# Nanobody substitutions against a Pseudomonadota peptidase

The nanobody covered a mostly helical surface on a peptidase from Pseudomonadota, where aromatic and aliphatic side chains lay among charged and polar ones. The target sequence may represent only one domain of the protein.

Target: MIATIRHKGLRHLYERGETHGVSGDQIKRLRRILILLDNAASLDDLDAMPGMRLHPKTGDLKGMWSLSVTGNWRVVFRFDDGDVNDVDLLDYH

Starting nanobody: QVQLQESGGGLVQAGGSLRLSCAASGNISGINHMGWYRQAPGKEREFVAAIARNGKPNYADSVKGRFTISRDNAKNTVYLQMNSLKPEDTAVYYCASILLGYWGQGTQVTVSS

Structure prediction before any mutation:
Amino acid sequence: MIATIRHKGLRHLYERGETHGVSGDQIKRLRRILILLDNAASLDDLDAMPGMRLHPKTGDLKGMWSLSVTGNWRVVFRFDDGDVNDVDLLDYH
Amino acid sequence: QVQLQESGGGLVQAGGSLRLSCAASGNISGINHMGWYRQAPGKEREFVAAIARNGKPNYADSVKGRFTISRDNAKNTVYLQMNSLKPEDTAVYYCASILLGYWGQGTQVTVSS
């Protein structure tokens, strides 16, 4: 279950369904990612969807994971025993 | 697919109270956040309140302190207790599955002065 979200627009989407803080072309994908993160019991549940491309992060983000949104955009997060923390939406070019 | 059925709307005098209910049925395994939105004539639909599966609520500033959202997960039902009602609360109230984007049909709330 998602406990904390760093990205303000994503937090408002998760908590209130408000879409104005994220890009309109990402809304459907972000909702699917949020549902996935909120319901996942293990990392295997996160890797089950085609095109999500679950990857572990290294370096400064060691201990975090990423999922693909669109283009170079990623959702990053920490995952521990079904708890999801520090959810963020980042652009990687 | 998810069906949402609202009930509890009606006509009430200013200062009065109503309790709205929203029962969810169908494939409800993905439902975590439930909420209420309202739409007055000539206005856009606006957020009223939401509740996470763990019971954490979120309120619009205009209703905070007057409305209370709660849920009974065993019944898959969400409630909106509306106290100290004002004429500006008059609207059609919609229940929604916030992340899945399912909506109920709406229930009319009319607050007379």

Residues are numbered sequentially along each chain, not by an antibody scheme. The site comprised the target's helical residues L13, Y14, E15, R16, R31, L34, I35, D38 and N39, along with M1 and G17 in loops. All structures and effects came from computation, and none was measured in an experiment. Each design was built on and compared with the reference, the best binder up to that point.

## Design 1: N to S at position 54

This CDR2 substitution was predicted to leave binding unchanged. The asparagine had rested against the target's M1, which the shorter serine only grazed, suggesting that this contact mattered little. The starting nanobody remained the reference.

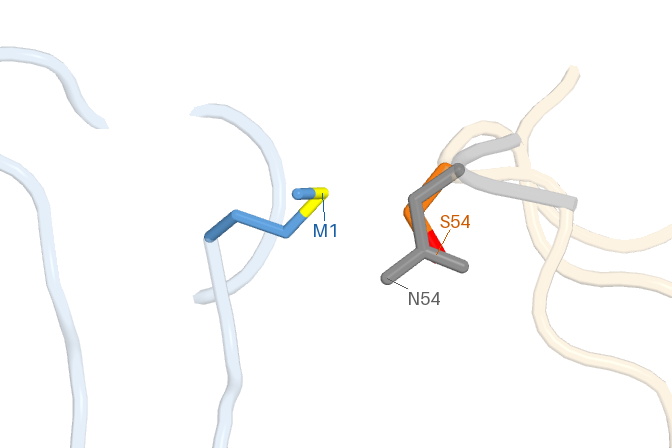
N to S at position 54 beside target M1, with the old side chain in gray, the new one in orange and the target in blue. Dashes in these pictures mark polar contacts in a single prediction; only those that persist from model to model count as bonds in the text.

## Design 2: I to K at position 31

Lysine in this CDR1 position was computed to be neutral and was not kept. Neither it nor the isoleucine made lasting contact with the target, so the added charge apparently had no partner.

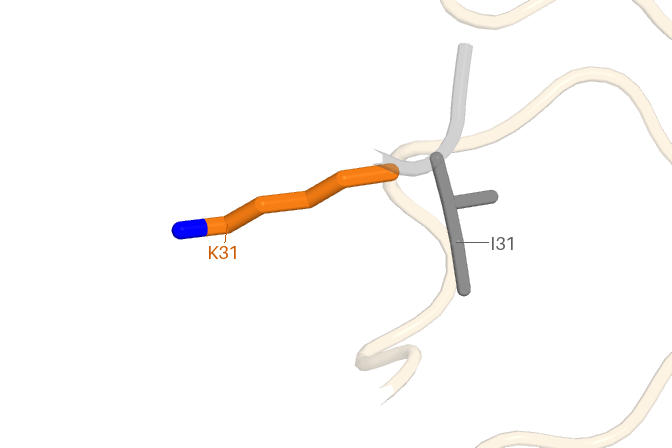
I to K at position 31, with no target residue near enough to draw.

## Design 3: L to Y at position 99

Tyrosine here in CDR3 was expected to hurt, and the leucine stayed. L99 had nestled against the target's Y14, L34 and I35, a hydrophobic patch well suited to an aliphatic side chain. With tyrosine, the binder could not be placed confidently. The longer, rigid ring and its hydroxyl may have fitted the patch poorly.

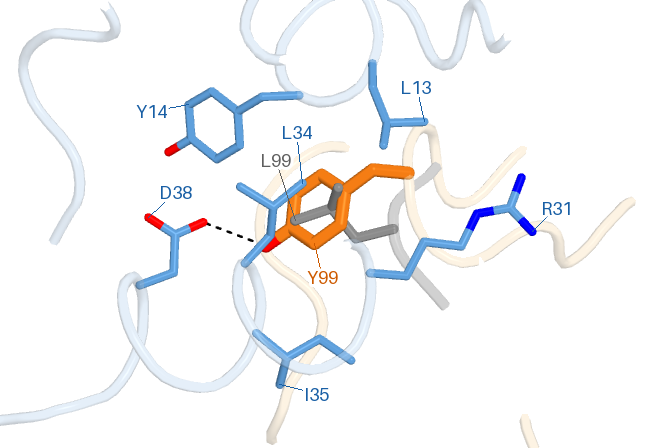
L to Y at position 99 among target L13, Y14, R31, L34, I35 and D38.

## Design 4: A to M at position 50

This CDR2 substitution brought a large predicted loss and was discarded. The alanine had just brushed the target's E15, whereas methionine yielded no reliable model of the complex. There was probably too little room for a long side chain.

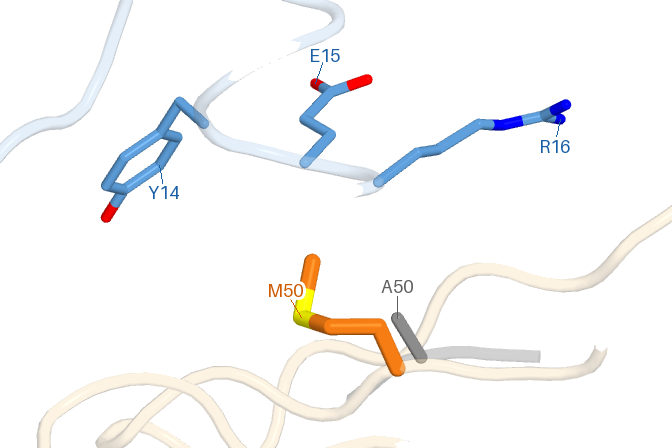
A to M at position 50 near target Y14, E15 and R16.

## Design 5: A to L at position 50

Leucine at the same position was computed to be strongly unfavorable and was also rejected. The alanine's light touch on target E15 again gave way to an uncertain binding arrangement. Both a flexible and a branched replacement fared badly, which suggested a size limit, perhaps compounded by placing nonpolar bulk beside a charged group.

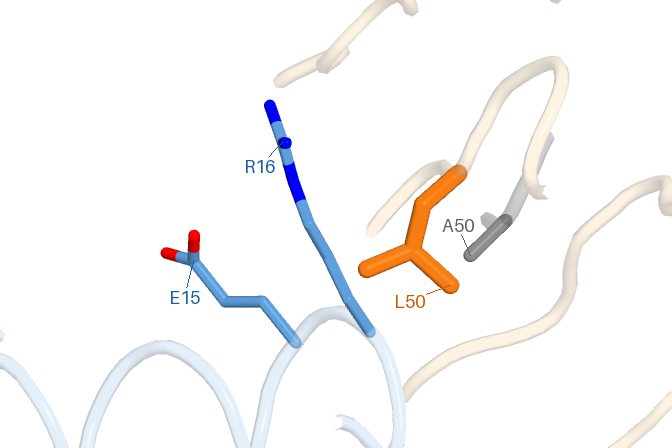
A to L at position 50 near target E15 and R16.

## Design 6: Y to H at position 59

No change in binding was predicted for histidine at this CDR2 position, so the reference stood. The tyrosine's backbone had hydrogen-bonded to the target's R16, while the histidine made only marginal contact with it. That bond appeared dispensable here.

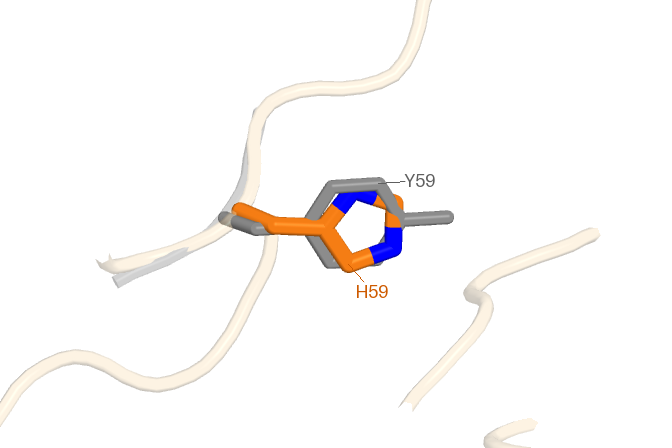
Y to H at position 59, with no target residue in drawing range.

## Design 7: G to S at position 30 and H to D at position 33

Together, these CDR1 substitutions were predicted to weaken binding greatly, and neither was kept. G30 had skimmed the target's I35 and N39, and H33 had lain against its Y14 and E15. The new complex could not be modelled with confidence. Aspartate might have been repelled by target E15, but this pair alone could not show which substitution was responsible.

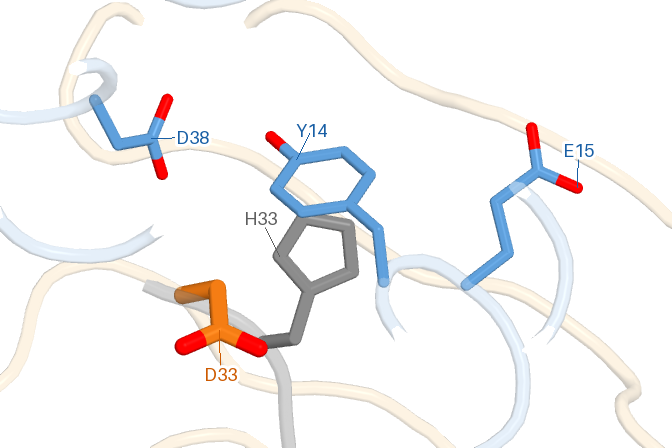
H to D at position 33 near target Y14, E15 and D38.

## Design 8: I to P at position 98

Proline in this CDR3 position was expected neither to help nor to hurt, and isoleucine was retained. Packing shifted from the target's R16 to its G17. Elsewhere, binder N32 gained a hydrogen bond to target Y14, and binder L99 reached target R31. The new contacts may simply have offset the old one.

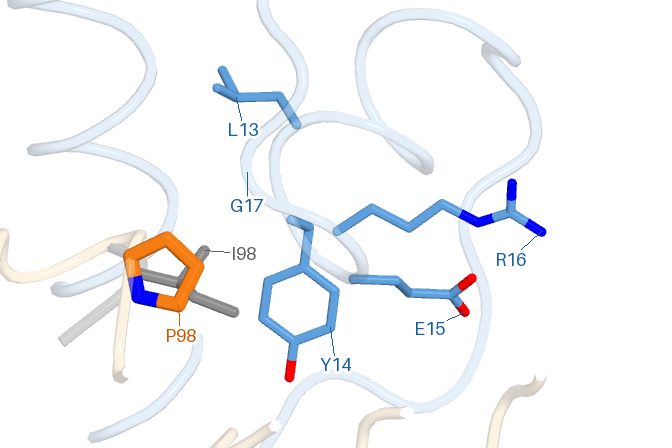
I to P at position 98 beside target L13, Y14, E15, R16 and G17.

## Design 9: G to Q at position 30

Glutamine in CDR1 gave no predicted gain or loss and was not adopted. The glycine's faint contacts with target I35 and N39 disappeared, and the longer polar side chain found no steady partner.

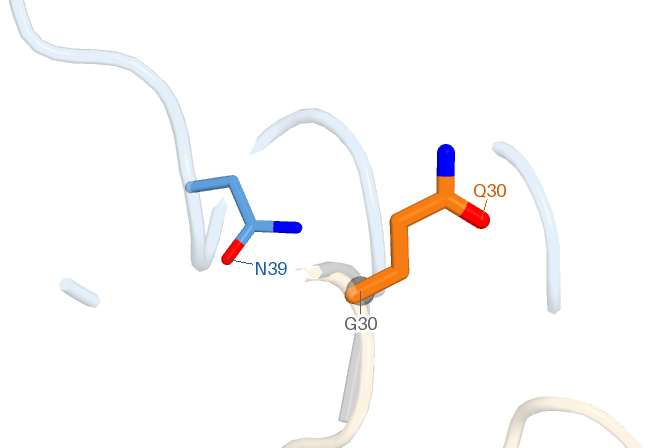
G to Q at position 30 near target N39.

## Design 10: G to S at position 30

On its own, serine was computed to be neutral, leaving the reference in place. Like glutamine, it gave up the glycine's slight contacts with target I35 and N39 without replacing them. This pointed to aspartate at position 33 as the likely cause of the loss in design 7, although a joint effect remained possible.

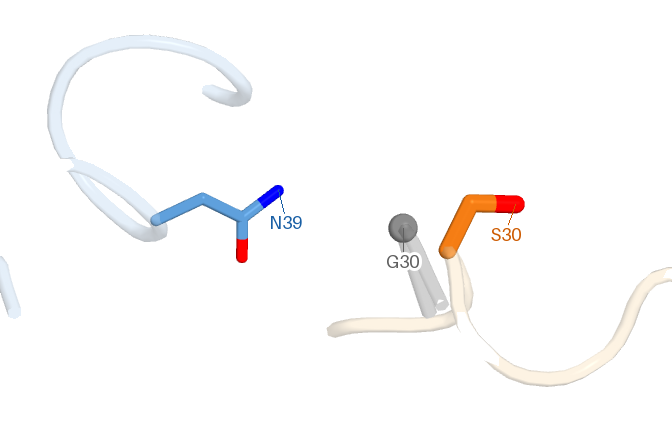
G to S at position 30 near target N39.

## Design 11: N to V at position 32

This CDR1 substitution was predicted to weaken binding and was dropped. The asparagine had hydrogen-bonded to the target's D38 and N39 and also packed against D38. Valine touched target Y14 and D38 but could form no side-chain hydrogen bonds. A branched, nonpolar group was probably a poor neighbor for the carboxylate.

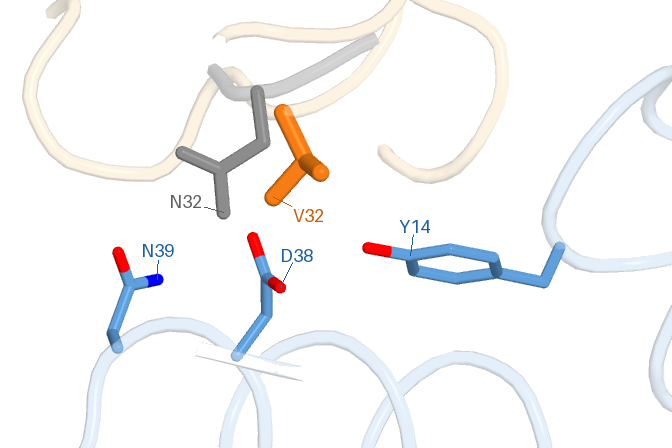
N to V at position 32 among target Y14, D38 and N39.

## Design 12: H to N at position 33

Asparagine at this CDR1 position was computed to be favorable, and the design became the reference. Histidine had leaned on the target's Y14 and E15. Asparagine kept the packing against Y14 and added a hydrogen bond to its backbone. A compact, neutral amide seemed to suit the spot, since it could donate a hydrogen bond without bringing negative charge near target E15, as aspartate would.

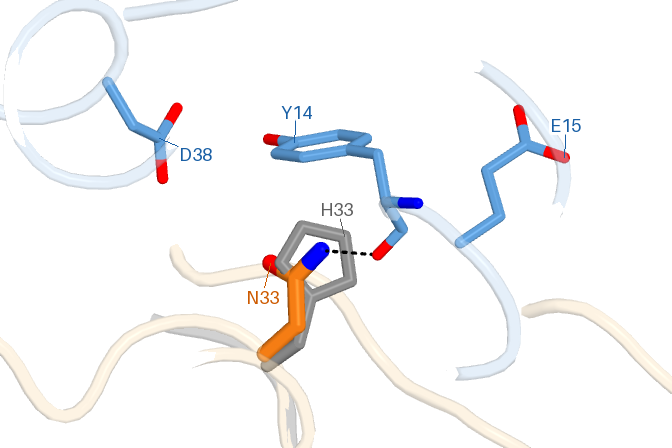
H to N at position 33 near target Y14, E15 and D38.

## Design 13: I to K at position 31

On the new reference, this CDR1 substitution again made no predicted difference and was not kept. Lysine grazed the target's N39, where isoleucine had made no stable contact. Binder N32 lost its hydrogen bonds to target D38 and N39 at no net cost, so those bonds alone probably did not explain design 11.

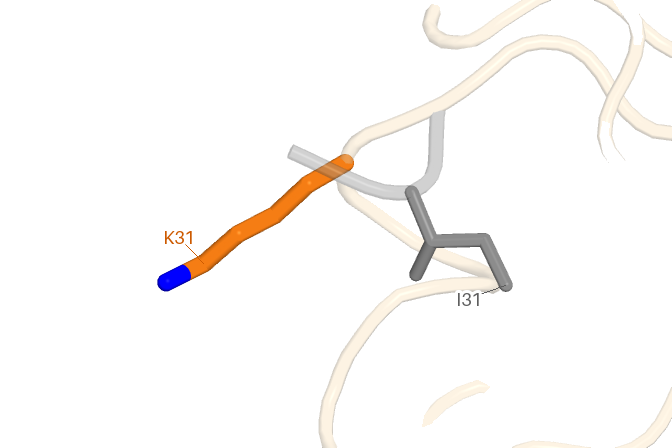
I to K at position 31, with the old binder overlaid on the new pose and no target residue close enough to show.

## Design 14: A to L at position 52

Leucine here in CDR2 was expected to help, and it joined N33 in the new reference. Alanine had scarcely reached the target's M1, whereas leucine packed against its Y14 and E15. The larger side chain probably filled open space beside the aromatic ring and the glutamate's nonpolar stem, in contrast to the same exchange at position 50.

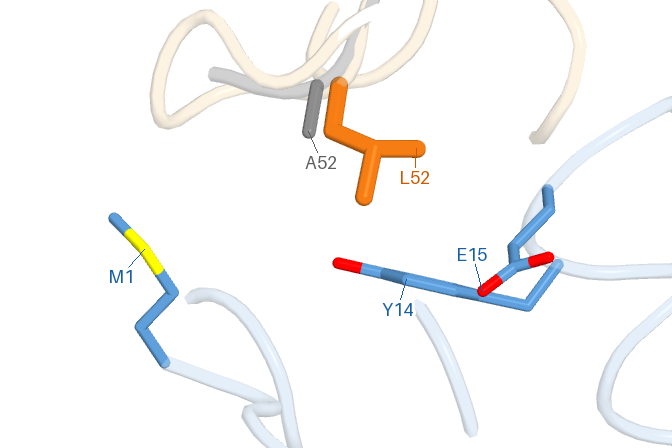
A to L at position 52 among target M1, Y14 and E15.

## Design 15: N to S at position 54 and L to E at position 100

This CDR2 and CDR3 pair was predicted to strengthen binding, and both substitutions were carried forward. Serine again loosened the contact with target M1. Glutamate packed against target I35, presumably through its methylene groups, where leucine had by then made only glancing contact. The binder's G30 backbone gained a hydrogen bond to target N39, while binder R53 lost one to the same residue.

Serine had been neutral in design 1, which hinted that glutamate contributed. However, the background had changed and glutamate was never tested alone, so the gain belonged to the pair.

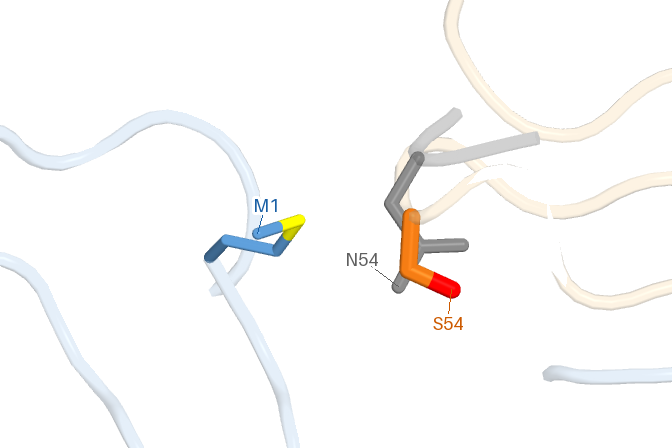
N to S at position 54 beside target M1.

## Design 16: Y to F at position 59

Removing this CDR2 hydroxyl had no computed effect, and tyrosine stayed. The hydrogen bond to target R16 persisted, consistent with its coming from the binder's backbone. As with histidine, the identity of the ring seemed to matter little.

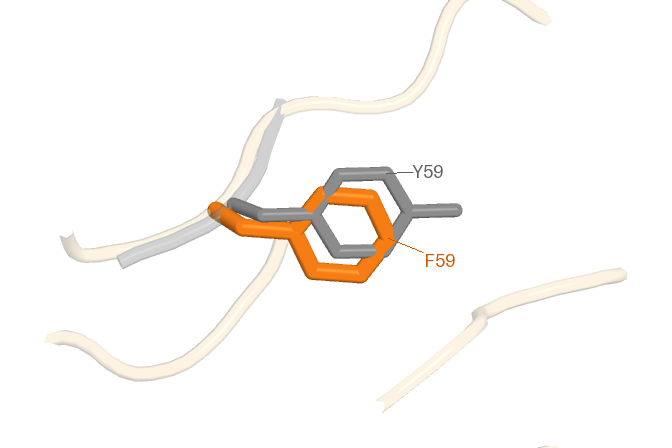
Y to F at position 59, with no target residue near enough to appear.

## Design 17: N to S at position 32 and P to L at position 57

Binding was predicted to stay about level with these CDR1 and CDR2 substitutions, so neither was adopted. Serine gave up the asparagine's hydrogen bonds to target D38 and N39 and only brushed D38. Position 57 had no consistent target contact before or after.

Meanwhile, binder R53 packed against target D38 and hydrogen-bonded to target N39, and binder K56 formed a salt bridge with target E15. These contacts may have compensated, and a small polar serine may also have suited position 32 better than valine did.

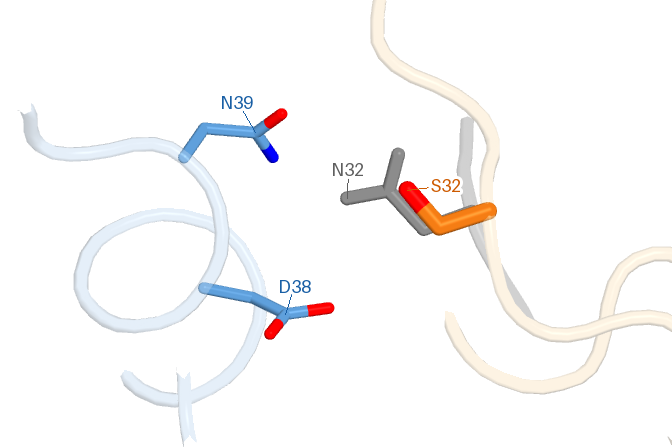
N to S at position 32 near target D38 and N39.

## Design 18: N to L at position 58

This CDR2 substitution was expected to hurt severely and was rejected. The asparagine had both hydrogen-bonded to and packed against the target's R16. With leucine, no dependable placement of the binder emerged. As the two side chains are similar in size, losing the polar partner for the arginine was the likely cause.

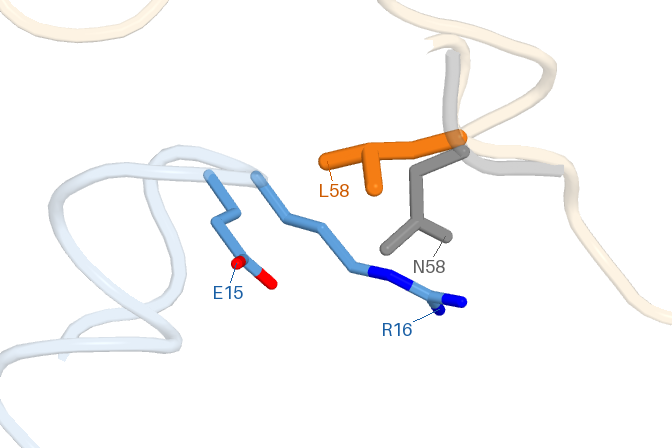
N to L at position 58 near target E15 and R16, with the variant overlaid on the earlier design's pose.

## The resulting nanobody

Design 15 was the best overall, carrying H to N at position 33, A to L at position 52, N to S at position 54 and L to E at position 100. Its interface was modelled confidently, and it represented a large predicted gain over the start.

Final nanobody: QVQLQESGGGLVQAGGSLRLSCAASGNISGINNMGWYRQAPGKEREFVAAILRSGKPNYADSVKGRFTISRDNAKNTVYLQMNSLKPEDTAVYYCASILEGYWGQGTQVTVSS

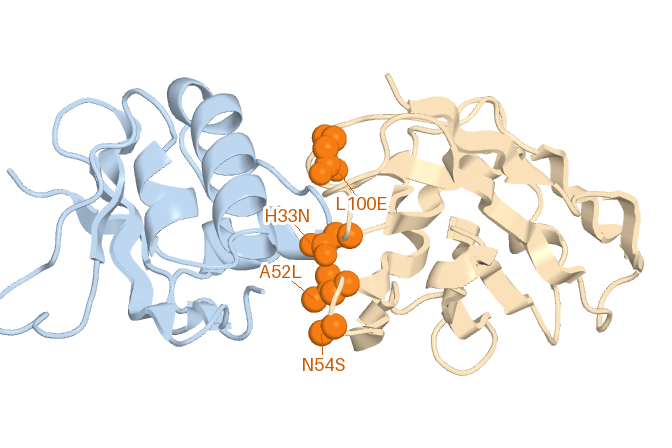
The whole final complex, with the target in pale blue, the binder in pale orange and the side chains that differ from the start as orange spheres.

## What the predictions favored on this target

The predictions favored a binder that gathered around the target's Y14, E15 and R16 while covering the neighboring L34 and I35. Around target Y14, they preferred a neutral amide at binder position 33 to bond with the backbone, and leucine at positions 52 and 99 for packing. Target R16 was best served by keeping the polar N58. The binder's I98 and framework residues Y37 and F47 also contacted that arginine, though the latter two were never varied.

Near target D38 and N39, a small polar side chain was preferred at binder position 32. Glutamate at position 100, against target I35, was favored in combination with serine at 54. Binder positions 30, 31, 54, 57, 59 and 98 tolerated the replacements tried.

The predictions argued most strongly against bulk at binder position 50, leucine at 58 and, probably, negative charge at 33. Valine at 32 and tyrosine at 99 were also computed to be unfavorable.